Biochemist: What surface does this antibody Fv cover on its target, an AraC family transcriptional regulator from Bacillota?

Target: MHPIEQLLANNNTTTTDVESNTRLKEGSLQKIIDKDIRTSDISLRILSQIAIFLNTGADIIAKQLSDIEVVSDLVFLIED

Starting design: VH: QVQLQQSGAELARPGASVKLSCKASGYTFTGHSIQWLKQRPGQGLEWIGAIAPGSGYTKFTQKFKDKATLTADKSSTTAYMQLSSLASEDSAVYYCARLVTKDDDKTYWGQGTTLTVSS VL: QAVVTQESALTTSPGETVTLTCRSSTGAVGLGYDANWVQEKPDHLFTGLIGGTSNRTPGVPARFSGSLIGDKAALIITGAQTEDEAIYFCALSIALTSVFGGGTKLTVL

The predicted pose of the binder on its target:
Amino acid sequence: MHPIEQLLANNNTTTTDVESNTRLKEGSLQKIIDKDIRTSDISLRILSQIAIFLNTGADIIAKQLSDIEVVSDLVFLIED
Amino acid sequence: QVQLQQSGAELARPGASVKLSCKASGYTFTGHSIQWLKQRPGQGLEWIGAIAPGSGYTKFTQKFKDKATLTADKSSTTAYMQLSSLASEDSAVYYCARLVTKDDDKTYWGQGTTLTVSS
Amino acid sequence: QAVVTQESALTTSPGETVTLTCRSSTGAVGLGYDANWVQEKPDHLFTGLIGGTSNRTPGVPARFSGSLIGDKAALIITGAQTEDEAIYFCALSIALTSVFGGGTKLTVL
Repeated sequence: MHPIEQLLANNNTTTTDVESNTRLKEGSLQKIIDKDIRTSDISLRILSQIAIFLNTGADIIAKQLSDIEVVSDLVFLIED
Repeated sequence: QVQLQQSGAELARPGASVKLSCKASGYTFTGHSIQWLKQRPGQGLEWIGAIAPGSGYTKFTQKFKDKATLTADKSSTTAYMQLSSLASEDSAVYYCARLVTKDDDKTYWGQGTTLTVSS
Repeated sequence: QAVVTQESALTTSPGETVTLTCRSSTGAVGLGYDANWVQEKPDHLFTGLIGGTSNRTPGVPARFSGSLIGDKAALIITGAQTEDEAIYFCALSIALTSVFGGGTKLTVL
């Protein structure tokens, strides 16, 4: 599960809800997920829109995504 | 033709609960949020909160977090607001609205529901 | 958090162009906020006019338009009519959150 998917699920929401209620275009978060874009390559514009939707800071979103990504990377290495 | 049709006037006693409805038609219900507002006589509009009907995700003003509960029924395309522990200050007209959060959309308002709380 | 400020009252005459403004305490309106304008007439009659800063709701007369002017949202009534005498509220919305201004009472004499 991509870190964005996990973050939104942890907050009881969806990529569709975020896209429908922010300035993000339909499918923009799904493209990040489909291309498996690393947290470090996600633009501040996208992080800011997720943060606004979740009523928090872009810095907090970036840290949460990074933490999820690190755990996911460790699980992948163990199962390989 | 987008339409938000609200339920009829309510009369309640202090301490009771009431559930107000907002029936949406003319658009894809899960594609837009429903926002709720309060207006007391002689006062401006207060924003209560909003719901994203797809997941049921909600936001509230701090004042209303423990007063209001927002839900949505996708099968009937109806949003609901329940108000609990009613008091005289809850007497007001309540509106549901589709307020624009994207720059290519239009705003639509329900006709309002009058709530009177009296002993 | 954000405070939305509107003129408390404006007076105009039939046929005149009048501009109502809406500003946020937290910065320029065009930076992430969408302006919504609604008209209130007597007996709590609310009519949505403009959403997305400039998108007129179907059925709203063409004399109503919306735009950004500097760091503010604006509702422009081109050729005001006596029936336009009303209270006009602005809401600045971002994500699922909206903040309402105090409303502008427009008098048409």

Structural biologist: A patch of helices and loops, combining a polar stretch from target N11 to L24 with hydrophobic I52, F53 and L54. Numbering is sequential along each chain, with HC for heavy and LC for light. Every structure and outcome here is predicted, and nothing is measured.

Biochemist: The starting design is the first incumbent, the best so far. What do HC K102->R and LC L96->V do to it?

Structural biologist: The pair ranks far worse, with no reliable binding arrangement predicted. HC K102 in CDR-H3 hydrogen-bonds to the backbone of target E19, T22 and L24, while LC L96 in CDR-L3 rests against target N21 and F53. Arginine may fit that backbone poorly, or valine may be too short.

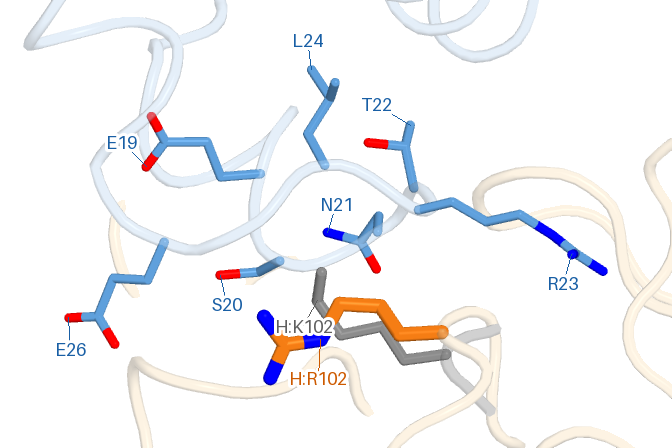
HC K102->R near target E19, T22 and L24, with the old side chain gray, the new orange and the target blue. Dashes in these pictures mark polar contacts in a single prediction; the text counts only contacts that most of the models share.

Biochemist: And HC S55->E with HC K59->Q, in CDR-H2?

Structural biologist: The ranking is about level. Serine hydrogen-bonds to target D17; glutamate does so through its backbone and lies along target N12, T13 and T14. Glutamine gives up lysine's bonds to the backbone of target I52 and F53, so gains and losses may cancel.

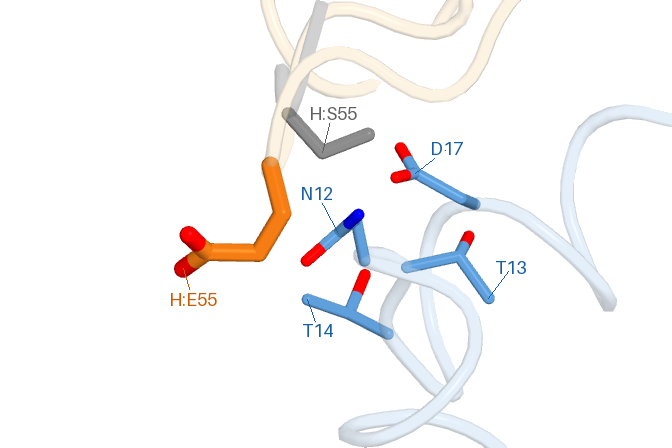
HC S55->E beside target N12, T13, T14 and D17.

Biochemist: What about LC L31->Q, in CDR-L1?

Structural biologist: The prediction hardly moves. Neither residue makes lasting contact with the target.

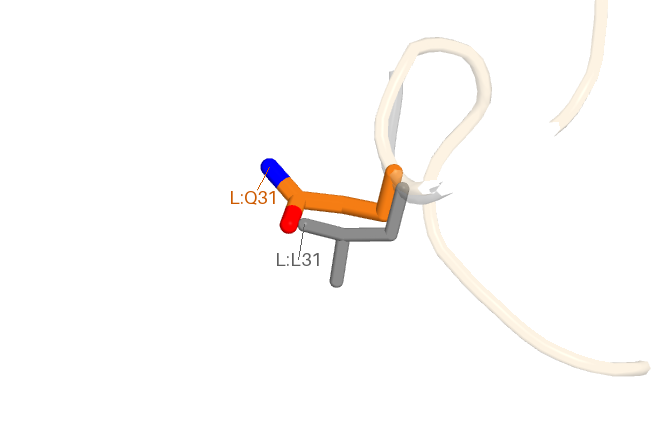
LC L31->Q, with no target residue close enough to draw.

Biochemist: How does HC T101->V fare, in CDR-H3?

Structural biologist: It ranks better and becomes the incumbent. Both residues sit against target N21, but valine has a methyl for threonine's hydroxyl, which may suit a partly buried spot. The backbones of HC S33 and S55 gain hydrogen bonds to target N21 and D17 respectively, and HC S55 also meets target T13.

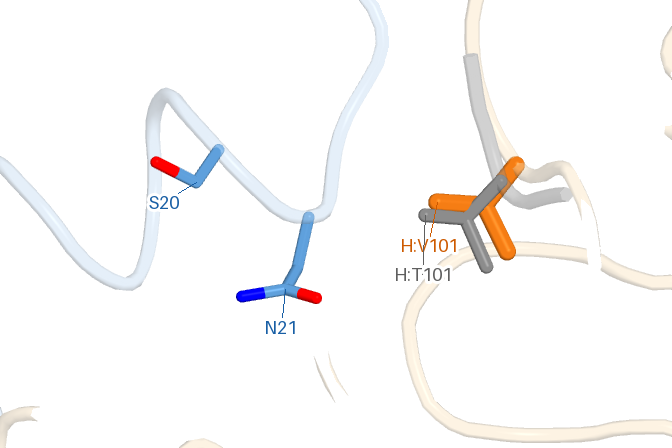
HC T101->V next to target S20 and N21.

Biochemist: And LC L31->Q on this background?

Structural biologist: Again the predicted effect is negligible, and the position still has no stable hold on the target.

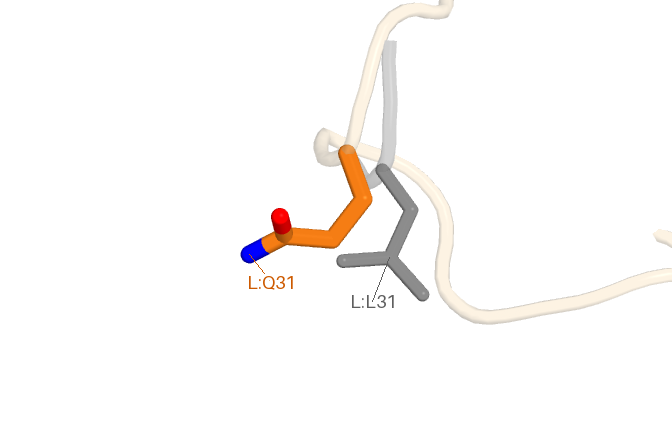
LC L31->Q, with no target residue within drawing range.

Biochemist: What comes of HC A52->I, in CDR-H2?

Structural biologist: It comes out ahead in the prediction and is carried forward. Alanine touches only target D17, whereas isoleucine also reaches target F53, plausibly filling space beside the ring. HC Y57 gains a hydrogen bond to that residue's backbone, and HC K102 meets target S20. The gain comes despite HC S33 releasing target N21 and HC S55 leaving target T13.

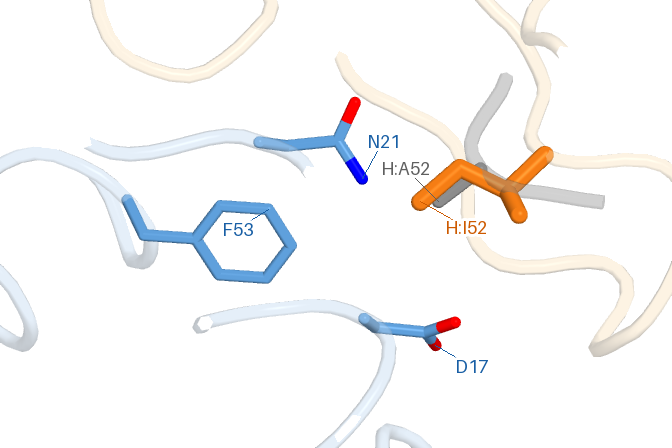
HC A52->I among target D17, N21 and F53.

Biochemist: How about LC Y33->I with LC A95->S?

Structural biologist: Together they rank worse. In CDR-L1, isoleucine loses the bond from tyrosine's backbone to target R23. In CDR-L3, serine still bonds to the backbone of target N21 but abandons alanine's nonpolar contact with target I52 and F53. HC Y57 also loses its bond to target F53. Either replacement could be responsible.

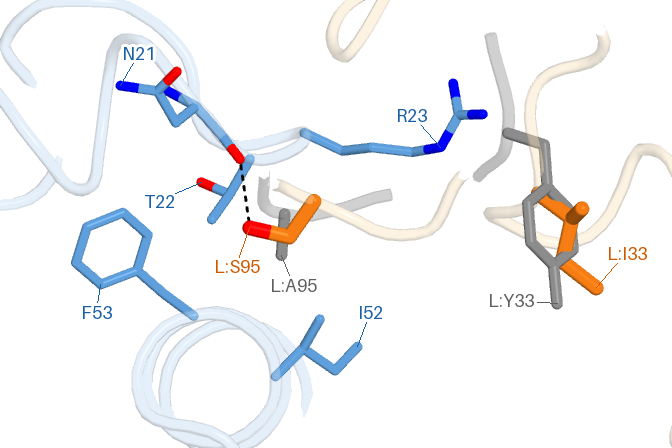
LC A95->S and LC Y33->I near target N21, R23, I52 and F53.

Biochemist: What happens with HC S33->T, in CDR-H1, plus HC I52->P?

Structural biologist: The predicted effect is strongly negative. Threonine adds a hydrogen bond to target N21, but proline keeps only target D17 and loses F53. The bonds from HC Y57 to target F53 and HC K59 to target I52 also go. Proline may distort CDR-H2, though this pair cannot establish that.

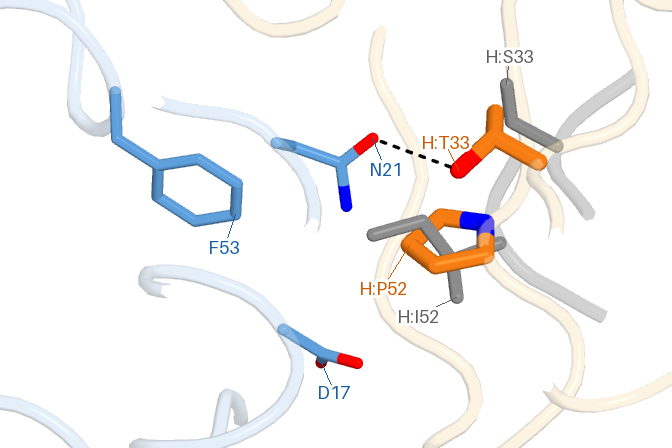
HC I52->P and HC S33->T beside target D17, N21 and F53.

Biochemist: And HC D103->P, in CDR-H3?

Structural biologist: It is predicted to weaken binding. The aspartate forms a salt bridge with target R23 in the starting design but has no persistent contact in the incumbent, whereas proline leans on that arginine. Contacts don't explain the decline; lost negative charge or a stiffer loop might.

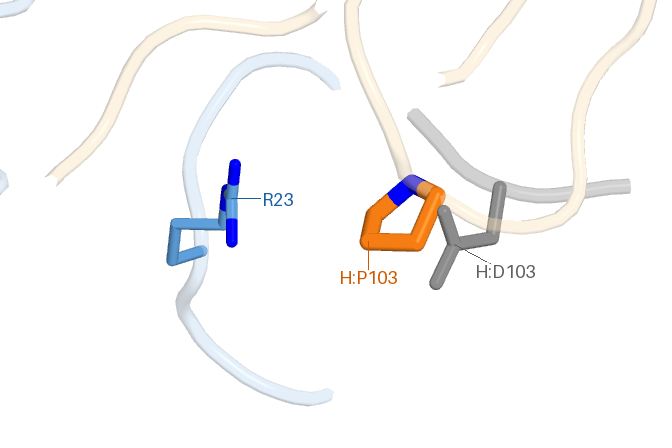
HC D103->P next to target R23.

Biochemist: What does HC K59->W do?

Structural biologist: It falls far behind in the prediction. Lysine hydrogen-bonds to target N55 and the backbone of target I52 and F53. Tryptophan merely lies against target N55, and HC Y57 loses its backbone partner too. An amine probably suits these exposed carbonyls, but since glutamine is tolerated in a pair, bulk may be the larger problem.

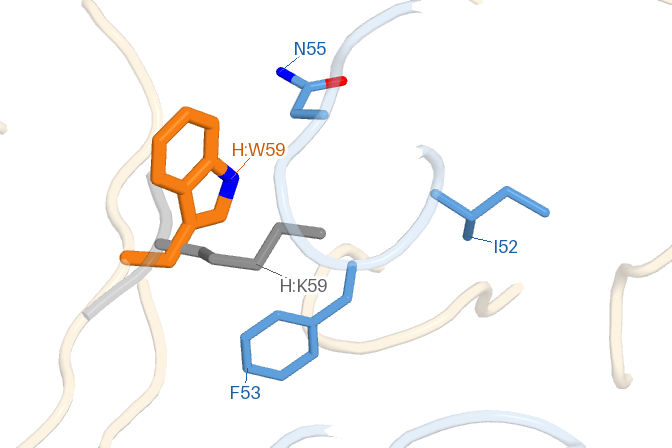
HC K59->W near target I52, F53 and N55.

Biochemist: Suppose LC L31->Q comes with LC G32->E?

Structural biologist: That step ranks better, and both replacements enter the incumbent. The backbone of LC Q31 now bonds to target R23, and HC K102 gains contact with target T22. Glutamate only grazes target R23, as glycine does, though its charge may attract the arginine. Glutamine's earlier neutrality points toward glutamate or the combination.

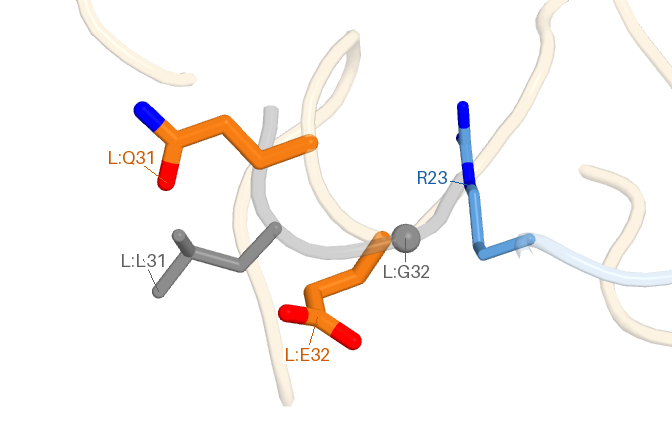
LC L31->Q and LC G32->E beside target R23.

Biochemist: What about HC Y57->F, in CDR-H2?

Structural biologist: The predicted effect is about nil, so tyrosine stays. Phenylalanine keeps the contacts with target T13, F53 and L54 but drops the hydrogen bond to the backbone of target F53. That bond seems dispensable.

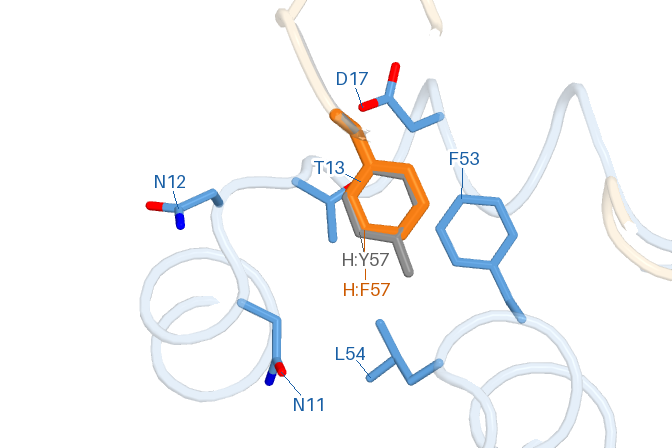
HC Y57->F among target T13, F53 and L54.

Biochemist: And HC Y57->T?

Structural biologist: It ranks much worse. Threonine hydrogen-bonds to target T13 and D17 and still touches F53, but no longer reaches L54. HC I52 also loses target F53, and HC K59 its bond to target I52. New polar bonds apparently cannot replace the ring's broad surface.

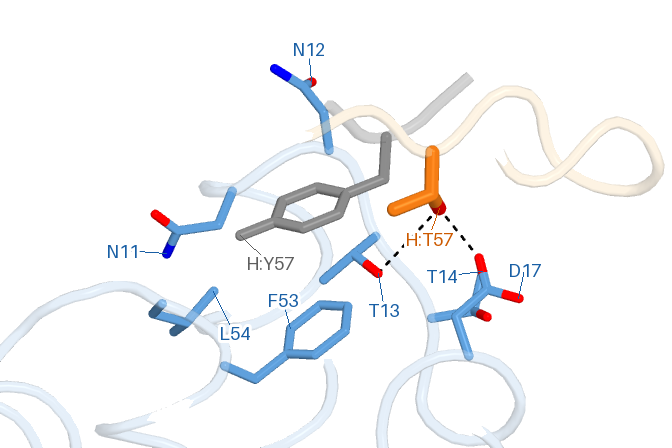
HC Y57->T near target T13, D17, F53 and L54.

Biochemist: How do LC Q31->L and LC A95->G compare?

Structural biologist: They come out even, and the incumbent stands. Leucine keeps the backbone bond to target R23, so that bond does not need glutamine. Glycine only skims target I52 and F53, where alanine nestles, at no evident cost in this pair.

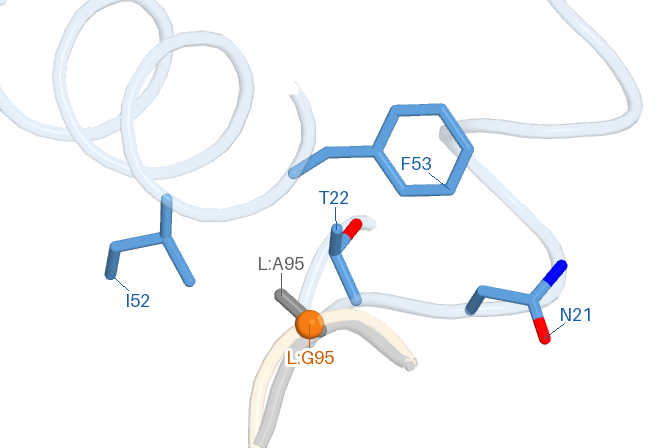
LC A95->G near target N21, T22, I52 and F53.

Biochemist: What of HC Y57->I with LC A95->L?

Structural biologist: The predicted effect is severely negative, and no dependable complex emerges. Both original residues touch target F53. Losing the ring could leave a gap, while leucine could crowd alanine's niche; their effects cannot be separated.

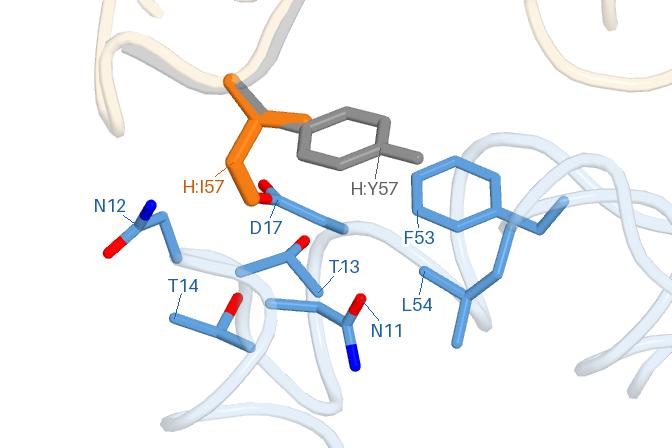
HC Y57->I, laid onto the earlier design's pose, near target T13, F53 and L54.

Biochemist: And HC I52->K with LC L96->N?

Structural biologist: They rank far worse, with the antibody's placement uncertain. Both original side chains lie against target F53, and polar replacements probably suit its ring poorly, even with target D17 near the lysine.

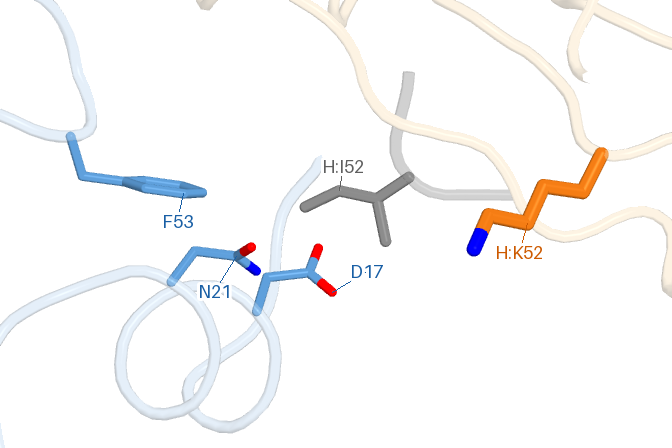
HC I52->K, laid onto the earlier design's pose, near target D17, N21 and F53.

Biochemist: What does HC I52->A do?

Structural biologist: Reverting is predicted to weaken binding. Alanine keeps target D17 but loses F53. HC S33 and S55 recover earlier contacts, while HC Y57, HC K102 and LC Q31 each give one up. This supports the idea that isoleucine's reach matters.

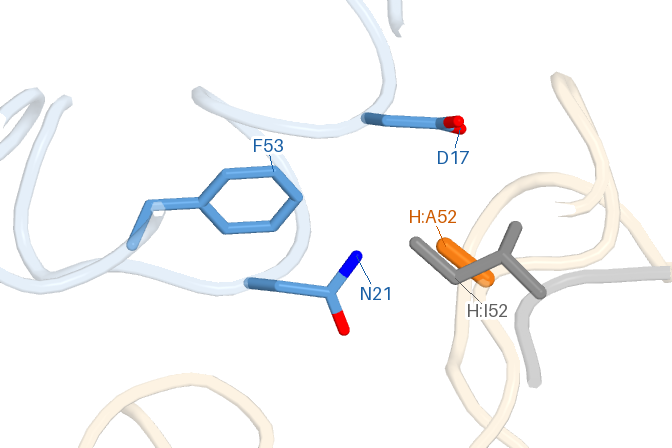
HC I52->A beside target D17, N21 and F53.

Biochemist: And LC A95->F?

Structural biologist: It comes out behind in the prediction. Phenylalanine keeps target I52 and F53, adds T22 and Q49, and bonds backbone to backbone with N21. However, LC Y33 and D34 lose their hydrogen bond and salt bridge to target R23, and HC I52 loses target F53. The ring may wedge the partners apart.

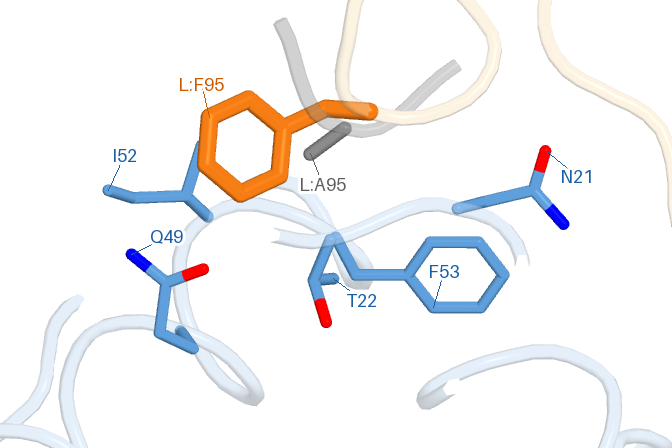
LC A95->F among target N21, T22, Q49, I52 and F53.

Biochemist: Which design is best overall?

Structural biologist: The one carrying HC T101->V, HC A52->I, LC L31->Q and LC G32->E. It ranks far better than the start, with a confidently predicted interface.

Final design: VH: QVQLQQSGAELARPGASVKLSCKASGYTFTGHSIQWLKQRPGQGLEWIGAIIPGSGYTKFTQKFKDKATLTADKSSTTAYMQLSSLASEDSAVYYCARLVVKDDDKTYWGQGTTLTVSS VL: QAVVTQESALTTSPGETVTLTCRSSTGAVGQEYDANWVQEKPDHLFTGLIGGTSNRTPGVPARFSGSLIGDKAALIITGAQTEDEAIYFCALSIALTSVFGGGTKLTVL

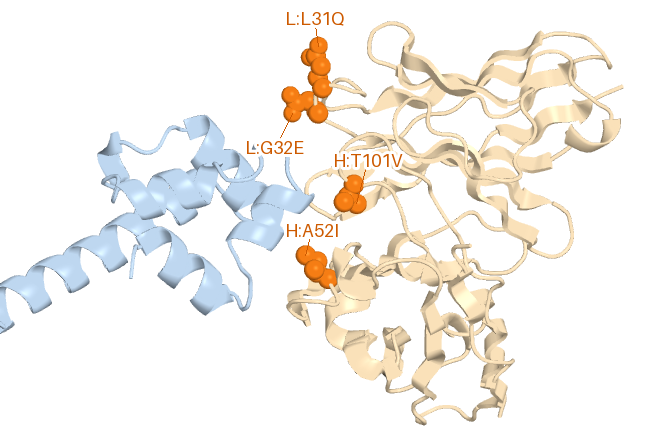
The whole final complex, with the target pale blue, the binder pale orange and changed side chains as orange spheres.

Biochemist: So what does this target want from a binder?

Structural biologist: The predictions favor nonpolar cover around target I52, F53 and L54: isoleucine at HC 52, an aromatic ring at HC 57, a small residue at LC 95, and the retained LC I94 and L96. Valine is preferred to threonine at HC 101.

Around that patch, the best design uses HC K59 and K102 to bond to target backbone, and HC S55 for target D17. Target R23 is held by LC D34 and the backbones of LC 31 and 33, with acidic LC E32 nearby.

The predictions discourage bulk at HC 59 or LC 95, shrinking HC 52 or 57, and proline at HC 103. Replacing HC K102 or LC L96 looks risky, though the evidence comes only from pairs. Extra contacts offer little when they displace the existing hold on target F53 and R23.